Interviewer: The target is a DUF1330 domain-containing protein from Actinomycetes, and the starting design is an 85-residue minibinder.

Target sequence: MSAYVISEVRIRDESLAGQYMKLAAASIEKHGGRYVVRGAEPVVAEGDWDDDRRVVVVEFPDMKHLEDWYASSDYVEALKLRKDAVDRRLLFVHGVAPSNSER

Starting design: SRLLIRLVAFVQENMSDEQLDLFHREKEAFFARLKAETGLSPSEDDGSPEINAAVIRLMRIFRERLRREGFPEAAAVKFRFIEQQ

How does the binder sit?

Designer: Every structure and outcome here is a computed prediction, and none is an assay measurement. Two binder helices lie against a mostly helical patch. On the first, Ile5, Val8 and Ala9 gather around target Tyr70, while Gln12 and Glu13 reach target Arg82. On the second, Leu20 and His24 cover target Val76, Asp17 and Asp21 meet target Lys80, and Glu28 hydrogen-bonds to target Ser73. A binder loop adds Ser43, beside target Lys64 and Asp68.

Interviewer: With that as the template, the best design so far, what does R2S/V8W/A9L/D17Q do?

Designer: Binder Arg2 grazes target Glu67, Val8 rests on target Tyr70 and Ala71, Ala9 on the same tyrosine, and Asp17 on target Lys80. This candidate is expected to be a much weaker binder and has no reliable placement. The larger side chains may crowd Tyr70, but the combined edits hide any single cause.

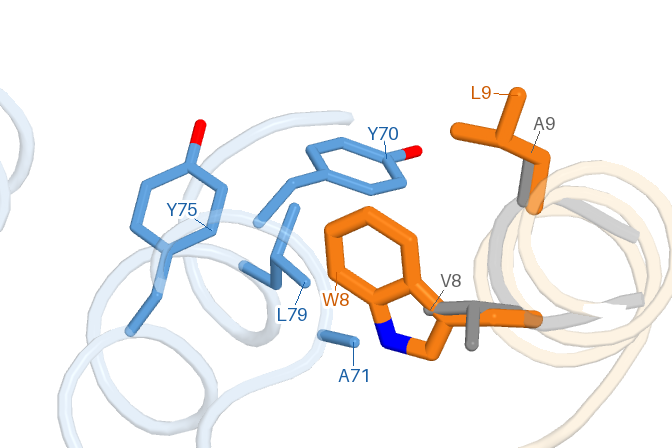
V8W and A9L are overlaid on the template's pose near target Tyr70, Ala71, Tyr75 and Leu79, with old side chains gray, new ones orange and target residues blue. Dashes in these pictures mark polar contacts in a single prediction; only those that persist from model to model count as bonds in the text.

Interviewer: And A9L alone?

Designer: Binder Ala9 puts its methyl group against target Tyr70. The edit is expected to reduce affinity sharply, and the binder's position becomes uncertain. Leucine probably needs more room than the ring allows. That could suffice to explain the previous candidate, though it doesn't clear the other edits.

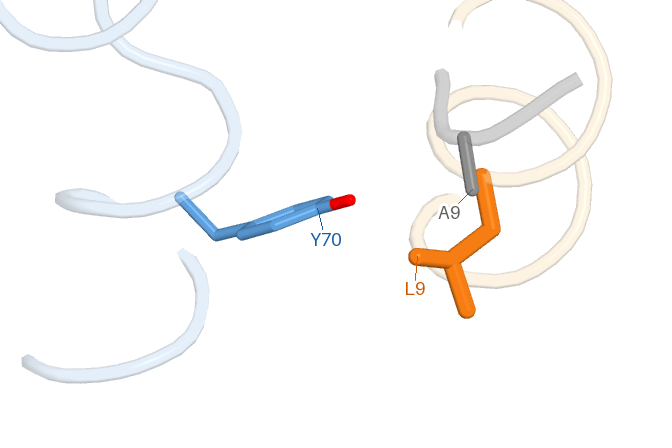
A9L is shown beside target Tyr70.

Interviewer: What about D21H, on the second helix?

Designer: Binder Asp21 forms a salt bridge with target Lys80 but also lies near the negative charge of target Glu77. The predicted effect is strongly negative, with no dependable binding arrangement. Histidine is mostly neutral, so losing the bridge may cost more than easing the repulsion gains. Its ring may also fit poorly.

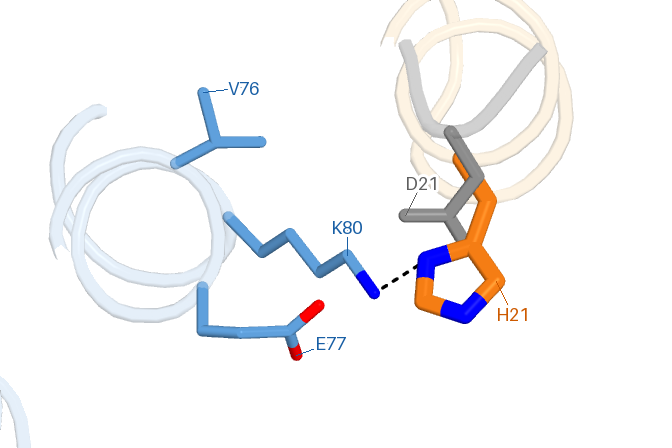
D21H appears with target Val76, Glu77 and Lys80.

Interviewer: How does R2K/Q12D/L20R/D46T fare?

Designer: Binder Arg2 and Asp46 both lie near target Glu67. Gln12 hydrogen-bonds to target Arg82 and the backbone of target Leu79, and Leu20 leans on target Val76. The candidate is far inferior by the score and cannot be placed with confidence. Putting charges beside the nonpolar Val76 and Leu79 could be costly, but no edit is isolated.

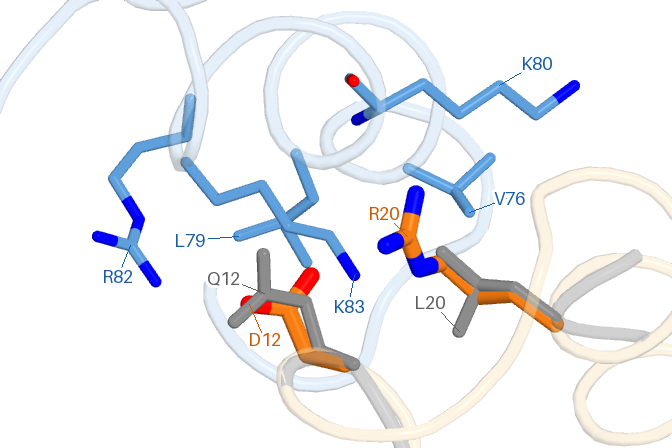
Q12D and L20R are overlaid on the template's pose near target Val76, Leu79, Lys80, Arg82 and Lys83.

Interviewer: What happens with D17N?

Designer: Binder Asp17, early in the second helix, lies against target Lys80. The edit is expected to enhance affinity, so this candidate becomes the template. Asn17 keeps the contact and adds a hydrogen bond to that lysine's backbone. This is the likely benefit, since an amide can donate to a backbone carbonyl and a carboxylate cannot. Elsewhere, binder Gln12 shifts a hydrogen bond from the backbone of target Leu79 to target Tyr70, and binder Ser43 stops resting on target Lys64.

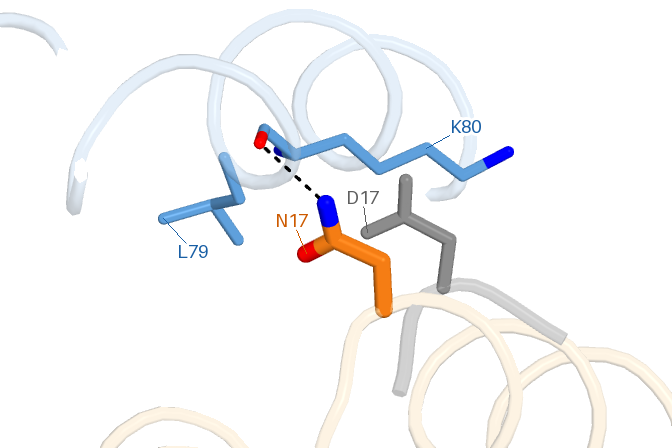
D17N is shown with target Leu79 and Lys80.

Interviewer: What comes of R2N/I5G/H24Y/E28N?

Designer: Binder Arg2 has no lasting contact here, while Ile5 nestles among target Glu67, Tyr70 and Phe92. His24 covers target Val76, and Glu28 hydrogen-bonds to target Ser73. The predicted effect is large and negative, and no trustworthy pose emerges. Glycine removes nonpolar bulk and can loosen a helix, and tyrosine may be too large, but their shares cannot be separated.

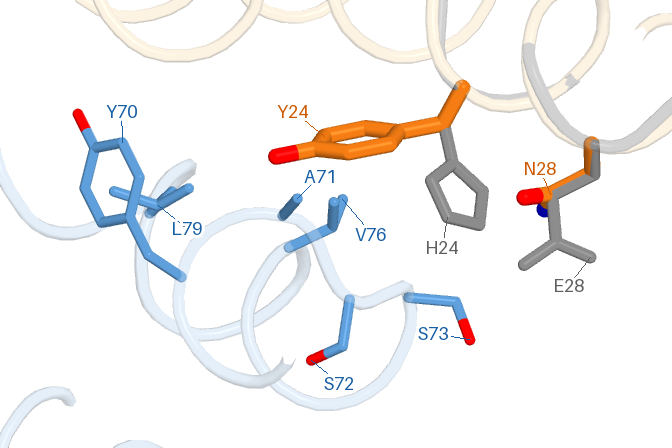
H24Y and E28N are overlaid on the template's pose near target Tyr70, Ala71, Ser72, Ser73, Val76 and Leu79.

Interviewer: And E28D?

Designer: It shortens the binder acid that hydrogen-bonds to target Ser73. The predicted effect is about neutral, and the template stays. Asp28 makes the same bond, suggesting that either length can reach.

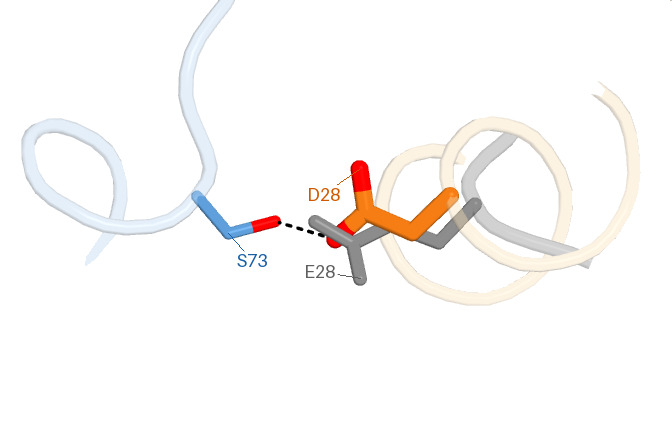
E28D is shown beside target Ser73.

Interviewer: What does Q12N do?

Designer: Binder Gln12 now hydrogen-bonds to target Tyr70 and touches target Leu79, while its backbone bonds to target Lys83. The candidate is expected to be a stronger binder and becomes the template. Asn12 retains the Tyr70 and Leu79 contacts, and its backbone bonds to target Arg82 instead. The shorter amide may give up less freedom of movement on binding.

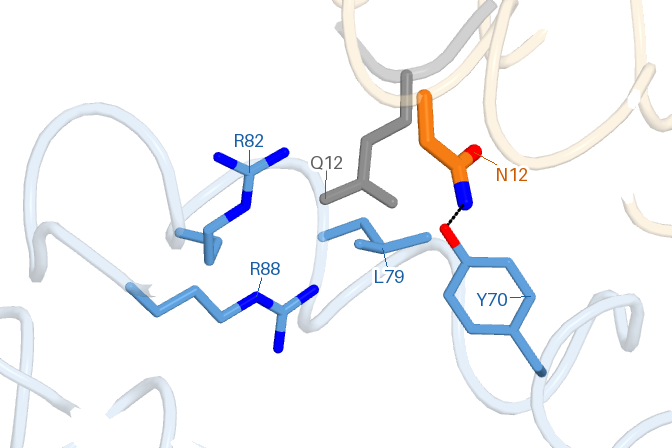
Q12N appears with target Tyr70, Leu79, Arg82 and Arg88.

Interviewer: How about M15D?

Designer: Binder Met15, in the loop joining the first two helices, hydrogen-bonds through its backbone to target Lys83. The edit is expected to reduce affinity greatly, leaving the placement unresolved. Aspartate has the same backbone, so that contact offers little explanation. Perhaps methionine helps hold the turn in shape.

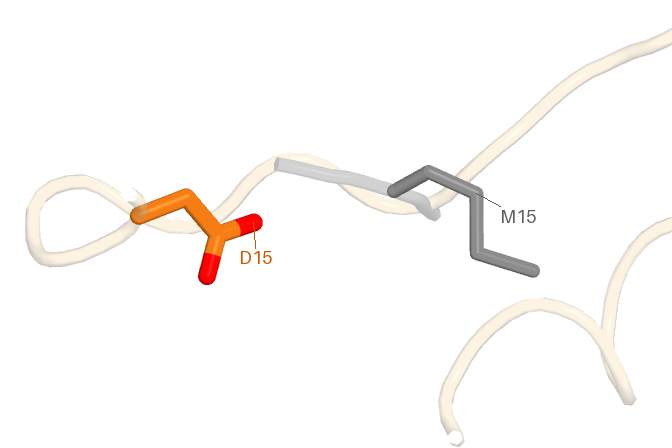
M15D is overlaid on the template's pose, with no target residue near enough to draw.

Interviewer: And L20V?

Designer: Binder Leu20 sits against target Val76. This candidate is expected to be a weaker binder and is set aside. Val20 makes no consistent contact, probably because it is too short. Binder Glu28 also loses its bond to target Ser73, although binder Ser1 gains one to target Glu67 and binder Asp21 is no longer close to target Glu77.

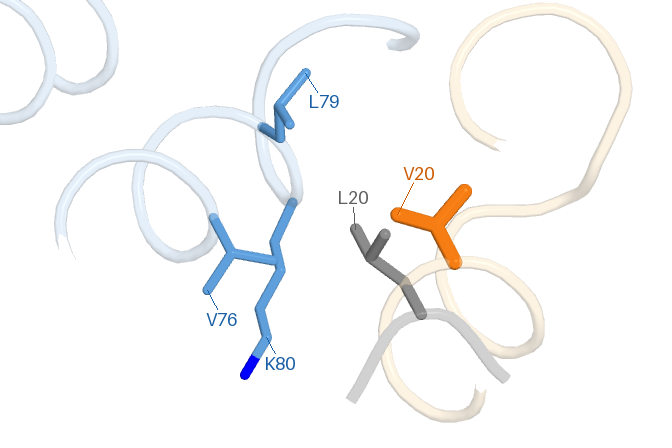
L20V is shown with target Val76, Leu79 and Lys80.

Interviewer: What about R60Y, on the third helix?

Designer: Binder Arg60 has no regular partner on the target. Predicted affinity is essentially unchanged, so the template keeps arginine. Tyr60 finds no partner either, which likely explains the indifference. The backbone bond from binder Asn12 to target Arg82 disappears without evident cost.

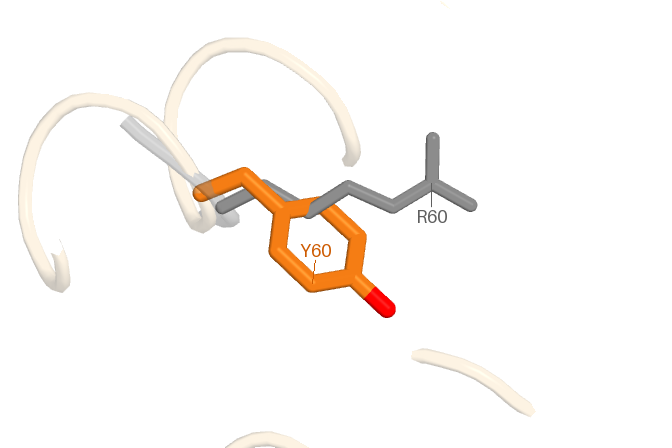
R60Y is shown with no target residue in drawing range.

Interviewer: How does H24G turn out?

Designer: Binder His24 lays its ring on target Val76. The candidate is far inferior by the score. Gly24 has no stable contact, and other links go too: binder Leu20 with target Val76, Glu28 with target Ser73, and the Asn12 backbone with target Arg82. Removing the ring and making the helix more flexible probably unsettles this whole face.

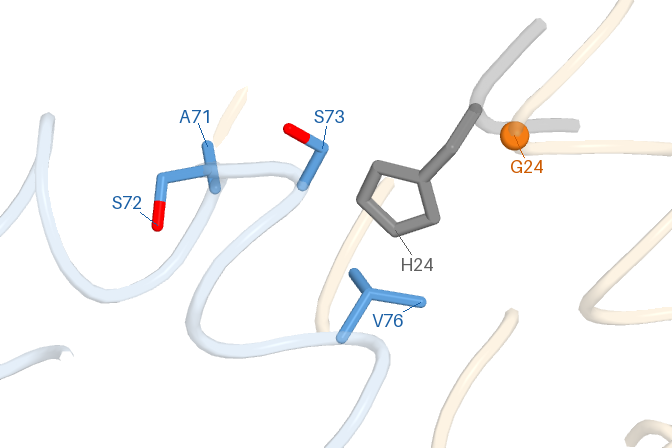
H24G appears with target Ala71, Ser72, Ser73 and Val76.

Interviewer: What is predicted for E28D/S41D/D46A/R80S?

Designer: Binder Glu28 bonds to target Ser73. In the binder's loops, Asp46 lies near the like-charged target Glu67, while Ser41 and Arg80 have no persistent contacts. The candidate is superior by the score, and all four edits enter the template.

Asp28 keeps the Ser73 bond, and the other new residues make no regular contact. Binder Ser43 gains a hydrogen bond to target Asp68 but loses its backbone bond to target Lys64, and binder Asn12 loses its backbone bond to target Arg82. Relief of repulsion by D46A is plausible but unproven. E28D alone is neutral on an earlier template, which points to the other edits or the combination.

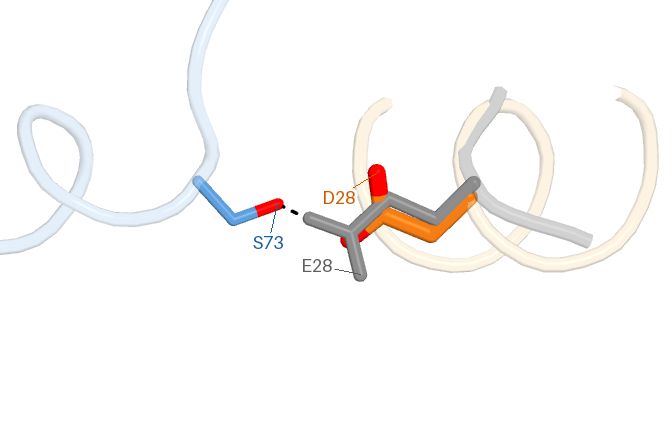
E28D is drawn next to target Ser73.

Interviewer: And R2E?

Designer: In this template, binder Arg2 lies along target Glu67 and forms salt bridges with it and target Asp68. The edit is expected to reduce affinity, so arginine stays. Glu2 holds no steady contact, presumably because reversing the charge turns attraction to that acidic pair into repulsion.

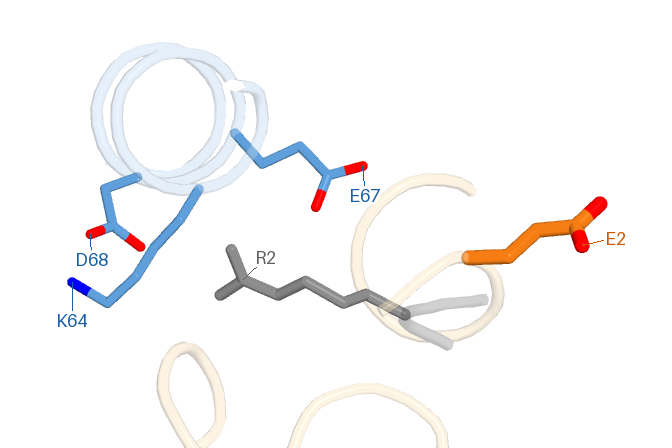
R2E is shown with target Lys64, Glu67 and Asp68.

Interviewer: What does H24M do?

Designer: It replaces the binder ring on target Val76 with a flexible nonpolar chain. The candidate is expected to be a far weaker binder. Met24 still touches Val76, but the first helix's contacts change: Val8 leaves target Ala71, Ala9 leaves target Tyr70, and Asn12 trades its Tyr70 bond for the backbone of target Leu79. Binder Glu13 gains a salt bridge to target Arg82, and Leu20 reaches target Lys80, without making up the difference. Histidine's shape or polarity may help seat both helices.

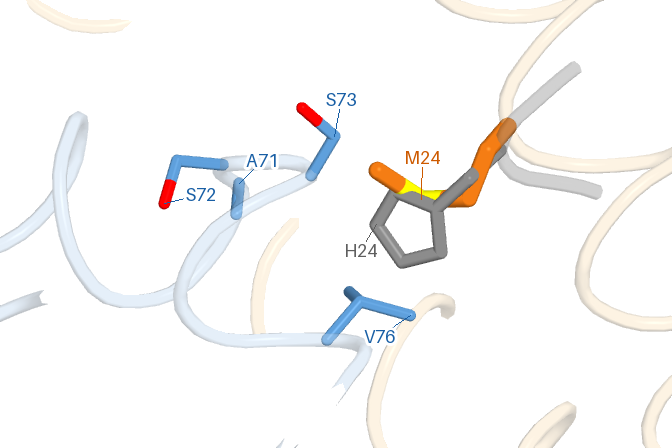
H24M appears with target Ala71, Ser72, Ser73 and Val76.

Interviewer: How about S80E?

Designer: Binder Ser80 is a loop residue with no sustained target contact. The candidate is about level by the score, and the template is kept. Glu80 also stays unengaged, so the position seems tolerant. A salt bridge appears between binder Glu44 and target Lys64, with no clear benefit.

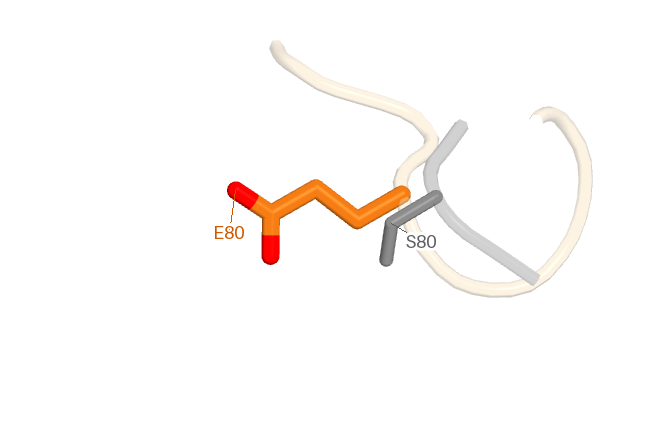
S80E is shown with no target residue close enough to include.

Interviewer: And D28N?

Designer: Binder Asp28 hydrogen-bonds to target Ser73. The predicted effect is negative, and aspartate is retained. Asn28 still makes the bond, so the contacts alone don't explain the drop. A charged carboxylate may be the better acceptor, which would fit glutamate and aspartate performing alike.

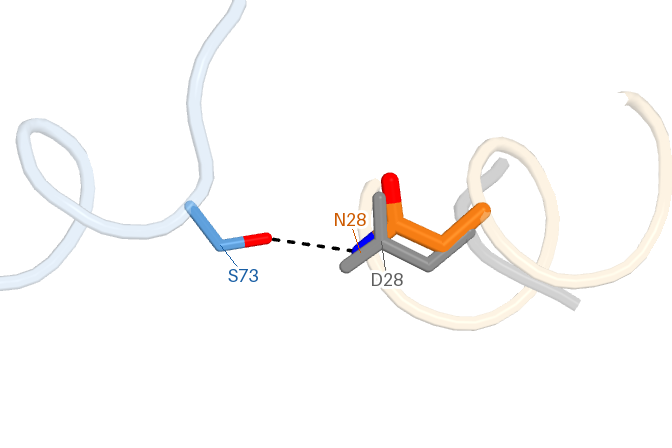
D28N is shown beside target Ser73.

Interviewer: Which design ranks best overall?

Designer: The one carrying Q12N/D17N/E28D/S41D/D46A/R80S. It is expected to be a much stronger binder than the start, and its interface is modelled with confidence.

Final design: SRLLIRLVAFVNENMSNEQLDLFHREKDAFFARLKAETGLDPSEDAGSPEINAAVIRLMRIFRERLRREGFPEAAAVKFSFIEQQ

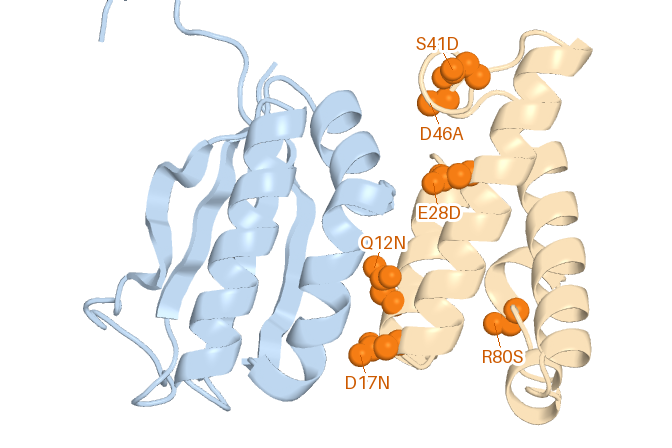
The final complex has the target in pale blue and the binder in pale orange, with side chains that differ from the start as orange spheres.

Interviewer: So what does this target want from a binder?

Designer: The predictions favor a close fit around target Tyr70, made by binder Ile5, Val8 and a small Ala9, with the short amide of Asn12 bonding to the tyrosine. Over target Val76, they favor the reach of binder Leu20 and the ring of His24.

Around that core, they prefer matched polar groups: binder Arg2 for target Glu67 and Asp68, Asn17 and Asp21 for the backbone and charge of target Lys80, and an acid at binder position 28 for target Ser73. The best design also keeps Met15 in the turn and Ser43 bonded to target Lys64 and Asp68, while binder positions 60 and 80 appear tolerant.

On the binder, the predictions argue against leucine at 9, acids at 2 or 15, valine at 20, histidine at 21, glycine or methionine at 24, and a neutral amide at 28.